# Reshaping a minibinder for an archaeal ribonucleoprotein

Our target is a ribonucleoprotein from Archaea. Its site offers a strand whose backbone can pair with a binder, flanked by a helix and loops.

The target sequence: MEPSRKPLNMLARQLNSYISVMLKNGVEYKGTMIHCDSYMNVILDKASEHYNGELIANYGQILVRGNNILYIILDATRKK

Our starting minibinder, 92 residues long: DVTEETAVIFADKKIIKKLIKIAKEEGELPEDVDDNADPTFIFIEKDKNGKFTFSLWLGDDPDNYAELSESATKKVKELLKKVAYNLKSFLN

A model of the two together, with the target as the first chain:
């Protein structure tokens, strides 16, 4: 309870949750986040790649580099 | 009860600067907040009542957050609709 409310702490609380990651180049990845770090590098499991709303590809596990990330969407409904 | 909340974490400096500017103009953040600080992240939460909270991470100061007024929320929604089409459900 004393740790700060850093966005990265909020991200870590979402381990094993389905998230969406939008990249600066317009590519979007969706998947279950199984790893994250202080640089916002994330590993997504069962990841899908989307562009302009179109499914482009499905992957197993992928690494998304934090420096490519525009924003991440977290769905807080799973906090229960 | 199931509580539905959605959060967005922004890491892009261009978007972060615009969000900070809106919050300053609306009186939600101090005028002396440095929008060029590194690292800077913005955390936006929407609670079960649809109310937005805005958390600004400025280097090592984690406690800056503001509950956005209706006016500030409207401006943030308009900005995000322009830059992040897939945030539509979060914004509505």
């Amino acid at each position: 309870m004393e740790p700060s409310r850093k966005p990265l702490n909020m991200l870590a609380r979402q381990l094993n949750s389905y998230i969406s990651v939008m990249l600066k180049n317009g590519v979007e990845y969706k998947g279950t986040m199984i790893h994250c770090d202080s640089y916002m590098n994330v590993i997504l499991d069962k990841a899908s790649e989307h562009y302009n709303g179109e499914l482009i590809a499905n992957y197993g596990q992928i690494l998304v580099r934090g420096n490519n990330i525009l924003y991440i969407i977290l769905d807080a409904t799973r906090k229960k | 009860d199931v509580t539905e909340e959605t959060a967005v974490i922004f890491a892009d400096k261009k978007i972060i600067k615009k969000l900070i500017k809106i919050a300053k103009e609306e009186g939600e953040l101090p005028e002396d907040v440095d929008d060029n600080a590194d690292p800077t992240f913005i955390f936006i939460e929407k609670d079960k009542n649809g109310k937005f909270t805005f958390s600004l991470w400025l280097g090592d100061d984690p406690d800056n957050y503001a509950e956005l007024s209706e006016s500030a929320t409207k401006k943030v929604k308009e900005l995000l609709k322009k830059v992040a089409y897939n945030l539509k459900s979060f914004l509505n």

The binder's first strand runs along target L70 to A76, while its second and third strands cover target P7. Every structure and outcome we discuss comes from computation, and none from experiment. Each step mutates the baseline, the best design so far. Residues belong to the binder unless I call them the target's.

## Step 1: D1Y + F10L

D1 has no steady partner, and F10 rests on target Y71. The design ranks about the same, so the baseline stays. L10 touches target L70 instead, perhaps exchanging one hydrophobic contact for a comparable one.

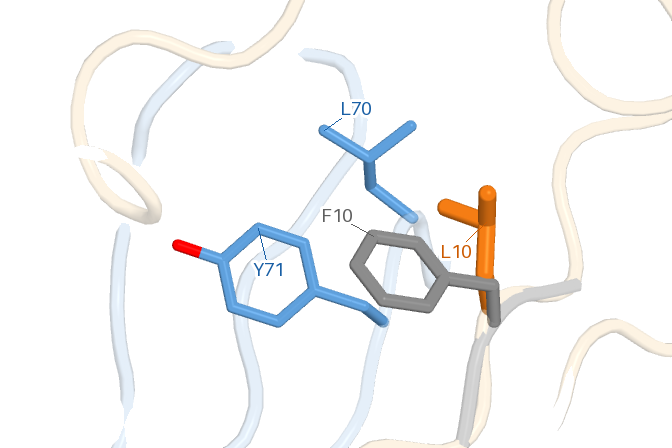
F10L beside target L70 and Y71, with the old side chain gray, the new one orange and target residues blue. Each close-up shows one of several predicted models, with close polar atoms joined by dashes; only those that persist from model to model count as bonds in the text.

## Step 2: T3A + A7I + A37V

T3 grazes target A76 and T77, A7 lies against target L74, and A37 has no steady contact. The modelled interaction gets stronger, and we keep all three. I7 retains the backbone hydrogen bond to target L74 and also reaches target M10. Burying more nonpolar surface plausibly helps, though this mutation isn't tested alone.

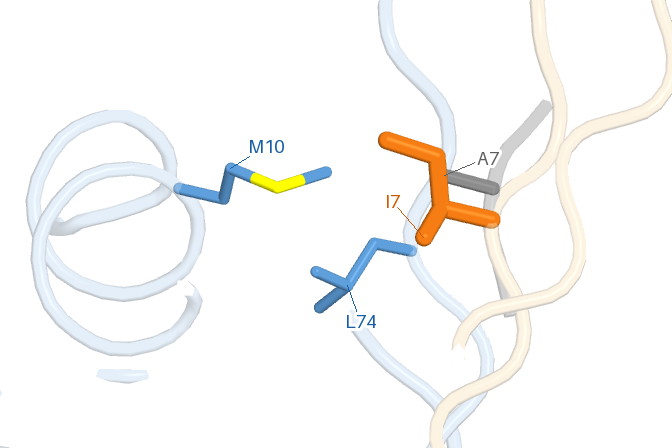
A7I with target M10 and L74.

## Step 3: A3L + D38I + P62V

The old residues only brush target T77, Y39 and K6, respectively. Predicted binding is essentially unchanged, and the baseline stands. The pose shifts and V62 meets target K6, but I7 leaves target M10, so gains and losses may cancel.

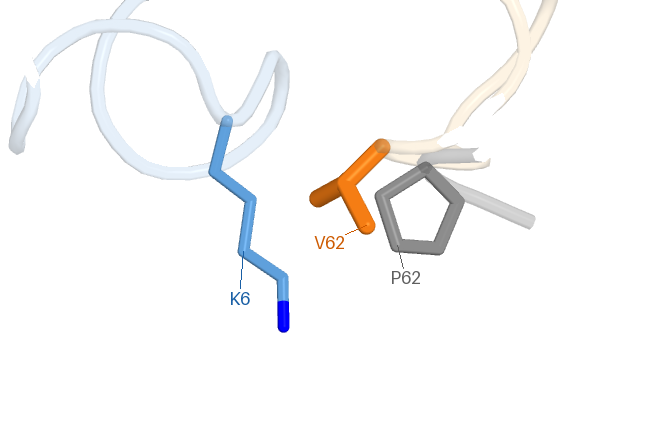
P62V next to target K6.

## Step 4: E4K + D63N

E4 skims target T77 and K79, while D63 has no steady partner. This design is expected to be a stronger binder and becomes the baseline. Neither new residue makes a firm contact, although A11 regains target M40. Shedding negative charge near a lysine- and arginine-rich site may help.

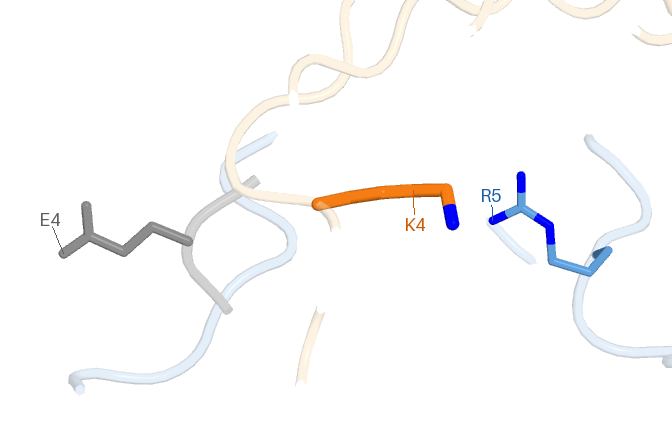
E4K and target R5, with the old binder laid onto the new pose.

## Step 5: E5Y + F41I + E45K

E5 pairs with the backbone of target A76, F41 sits on target M40, and E45 grazes target M10. By the model, the result is far less likely to bind, so we drop it. No reliable pose emerges, leaving no contacts to explain why.

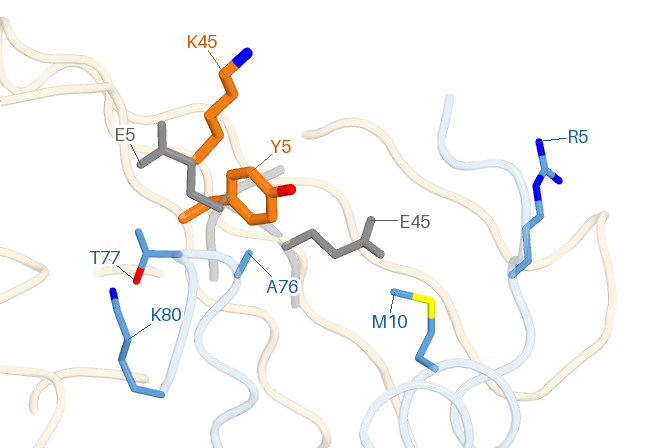
E5Y + E45K with target R5, M10 and A76.

## Step 6: I9A + P39Q + F43W

I9 contacts target M40 and L74, P39 meets target S38, and F43 covers target P7 and M10. The variant ranks worse and is set aside. W43 adds target R5 and K6, and Q39 reaches target M40, but A9 loses target L74. Extra contacts at the rim apparently can't replace hydrophobic bulk in the middle.

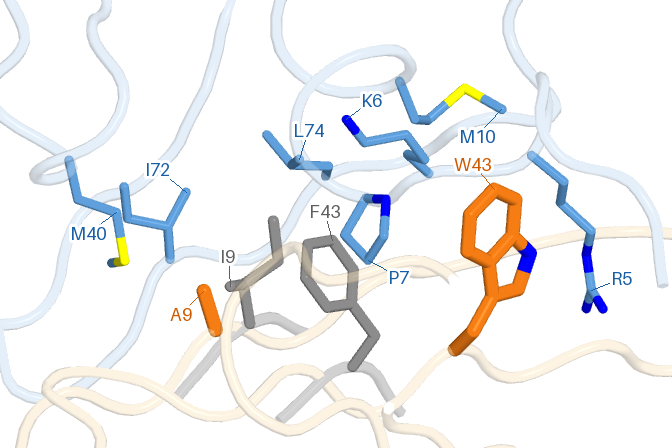
I9A + F43W among target P7, M10, M40 and L74.

## Step 7: E5I + F43L + P62D

E5 holds target A76 through its backbone, F43 covers target P7 and M10, and P62 touches target K6. We get a stronger modelled interaction and a new baseline. I5 adds packing against target A76 and R78, L43 keeps target M10, and D62 hydrogen-bonds to target S4. Isoleucine suits strands and aspartate suits a polar loop, so both could contribute.

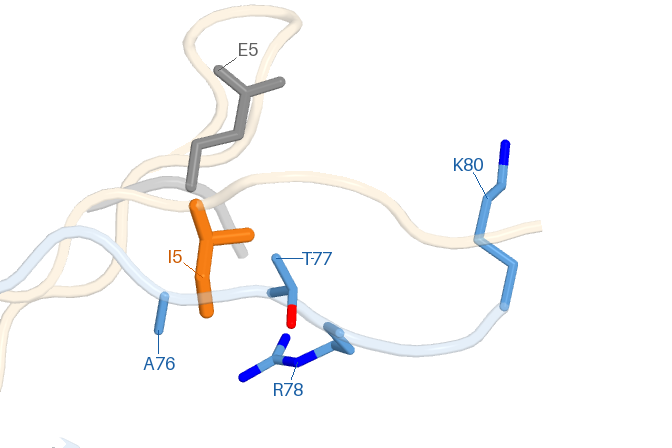
E5I alongside target A76 and R78.

## Step 8: F10L + F41Y + E45W

F10 lies on target L70 and Y71, and F41 on target P7, L8 and M40. E45 forms salt bridges with target R5 and R78. This combination ranks far worse, and we discard it. Y41 keeps its partners, but L10 loses target Y71 and W45 hardly reaches either arginine. The lost salt bridges are my main suspect.

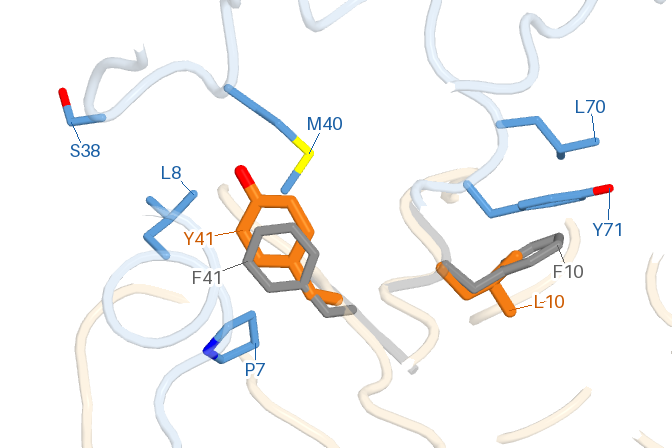
F41Y + F10L with target P7, M40, L70 and Y71.

## Step 9: T6I + I7W

T6 hydrogen-bonds to target D75, and I7 nestles against target M10 and L74. The modelled interaction gets much weaker, so neither mutation stays. I6 takes over the former contacts of I7, while W7 only brushes target Y71 and I72. Tryptophan may be too bulky here, pushing the strand out of alignment.

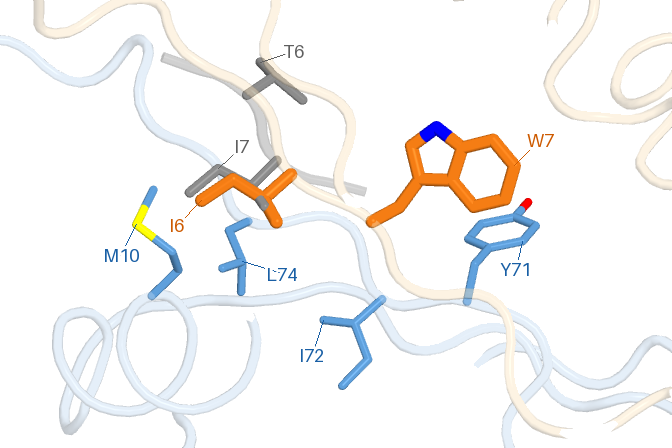
T6I + I7W near target M10, Y71 and L74, with the old binder overlaid on the new pose.

## Step 10: F41Y + N86S

F41 still covers target P7, L8 and M40, and N86 leans on target M22. The pair ranks better, and we carry it forward. Y41 preserves those contacts, and the small, polar S86 hydrogen-bonds to target Y71, a possible source of the gain. So F41Y alone probably doesn't explain step 8.

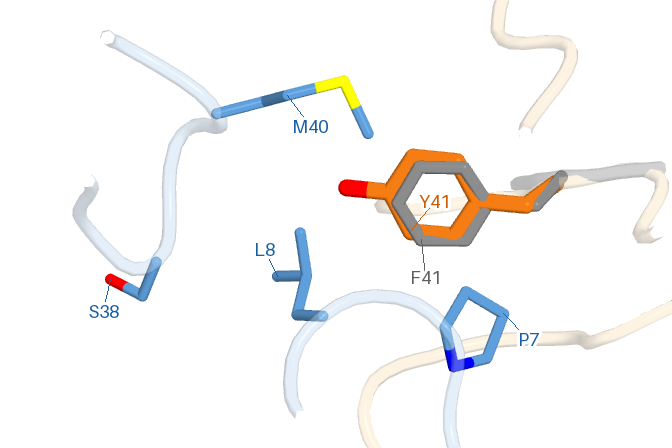
F41Y against target P7, L8 and M40.

## Step 11: T6A + A11T + I42L

T6 bonds to target D75, A11 pairs with the backbone of target L70, and I42 has no steady contact. The model finds this design more likely to bind, making it our baseline. A6 gives up its hydrogen bond, and T11 forms one with target K24.

Notice that the strand slides by two residues: A3 now pairs with target A76, and I5 with target L74. This register may fit better, though we can't credit any single mutation.

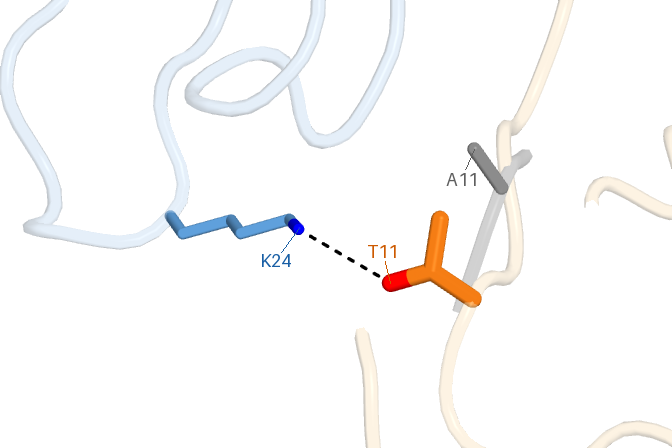
A11T and target K24, with the old binder laid onto the new pose.

## Step 12: W57Y + D60W

W57 spans target R5, K6 and P7. D60 touches target K6 and L8, hydrogen-bonding to the latter's backbone. We expect a weaker binder here, and keep the baseline. Y57 holds its contacts and adds a bond to the backbone of target R5, but W60 retains only packing with target L8. Aspartate probably suits that exposed helix backbone better.

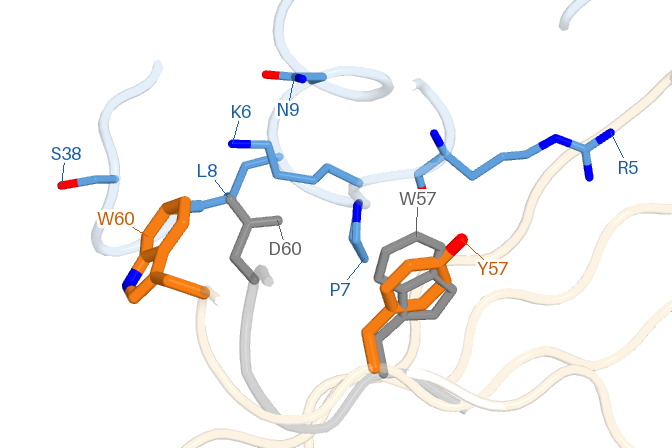
W57Y + D60W around target R5, K6, P7 and L8.

## Step 13: D61S + L87F + F90L

D61 grazes target K6, while helix residues L87 and F90 rest on target Y71 and I73, respectively. The design ranks worse, so we leave it. F87 and L90 each gain a neighbor, yet S86 loses its hydrogen bond to target Y71. Moving the aromatic ring may disturb how the helix sits.

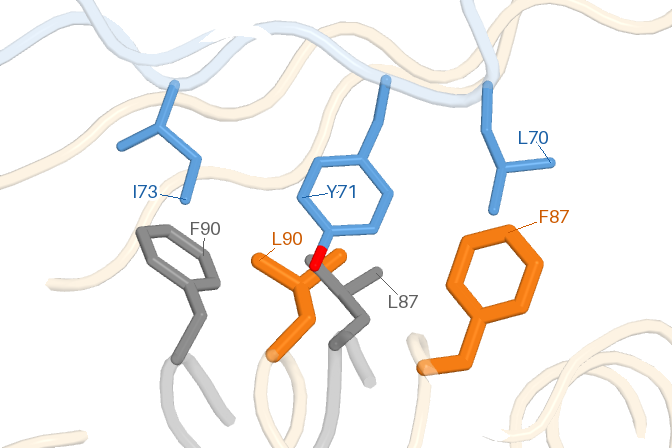
L87F + F90L over target L70, Y71 and I73.

## Step 14: A3L + I5M + F90N

A3 pairs with target A76 and T77, I5 grips target L74 and A76, and F90 covers target I73. Binding becomes far less likely, by the model, and the baseline holds. The pose shifts, and none of the three keeps a firm contact. Flexible methionine may support the strand poorly, and polar asparagine is an unlikely match for target I73.

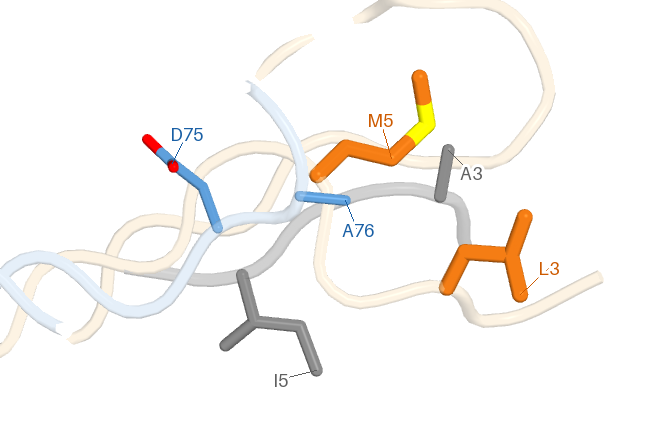
A3L + I5M near target D75 and A76, with the old binder overlaid on the new pose.

## Step 15: V8I + I9Y + D61Y

V8 touches target Y71, I9 fits against target M40 and I69, and D61 skims target K6. The modelled interaction weakens, and we pass on these mutations. I8 and Y61 change little, but Y9 trades target I69 for target G66, and Y41 loses target M40. Tyrosine may crowd a space that isoleucine fills well.

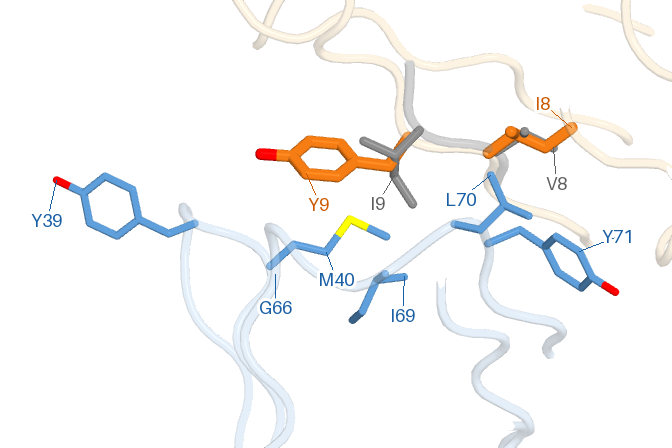
V8I + I9Y among target M40, G66, I69 and Y71.

## Step 16: D61N + E67A + L87R

D61 brushes target K6, E67 forms a salt bridge with target R5, and L87 lies on target Y71. The result is expected to be a much weaker binder and isn't kept. Neither A67 nor R87 has a steady partner, so losing a charge pair and a hydrophobic contact together is the likely cost.

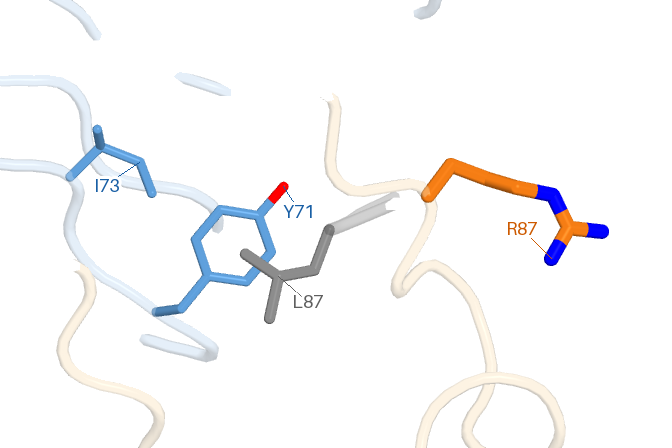
L87R beside target Y71 and I73.

## What this target wants

The best design comes from step 11, and it ranks far better than the start, with a confidently predicted interface.

Its sequence: DVAKIAIVIFTDKKIIKKLIKIAKEEGELPEDVDDNVDPTYLLIEKDKNGKFTFSLWLGDDDNNYAELSESATKKVKELLKKVAYSLKSFLN

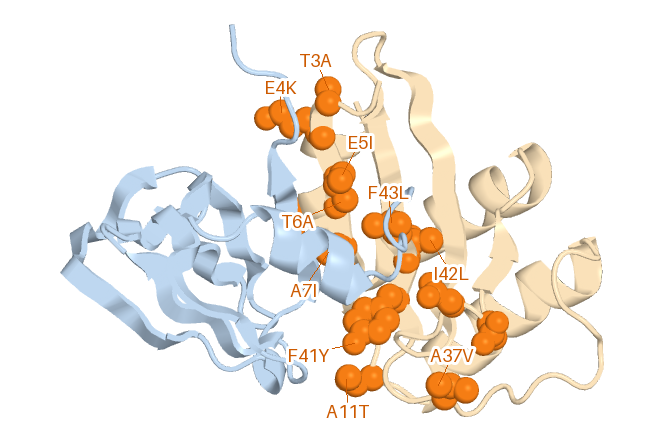
The whole final complex, with the target pale blue, the binder pale orange and side chains that differ from the start as orange spheres.

Because mutations come in groups, our lessons are inferences. The predictions favor a first strand paired along target L70 to T77, carrying branched hydrophobic side chains: I5 on target L74, I7 on target P7 and L11, and I9 on target M40 and I69.

Around that strand, they favor aromatics at 41 and 57 over target P7, leucine at 43 on target M10, and L87 and F90 over target Y71 and I73. At the rim, they favor polar partners: E45 and E67 for target R5, D60 for the backbone of target L8, and small hydroxyl side chains at 11 and 86 for target K24 and Y71.

They disfavor designs that put tryptophan at 7 or 60, shrink or enlarge I9, remove the acids facing target R5, or make 87 or 90 polar.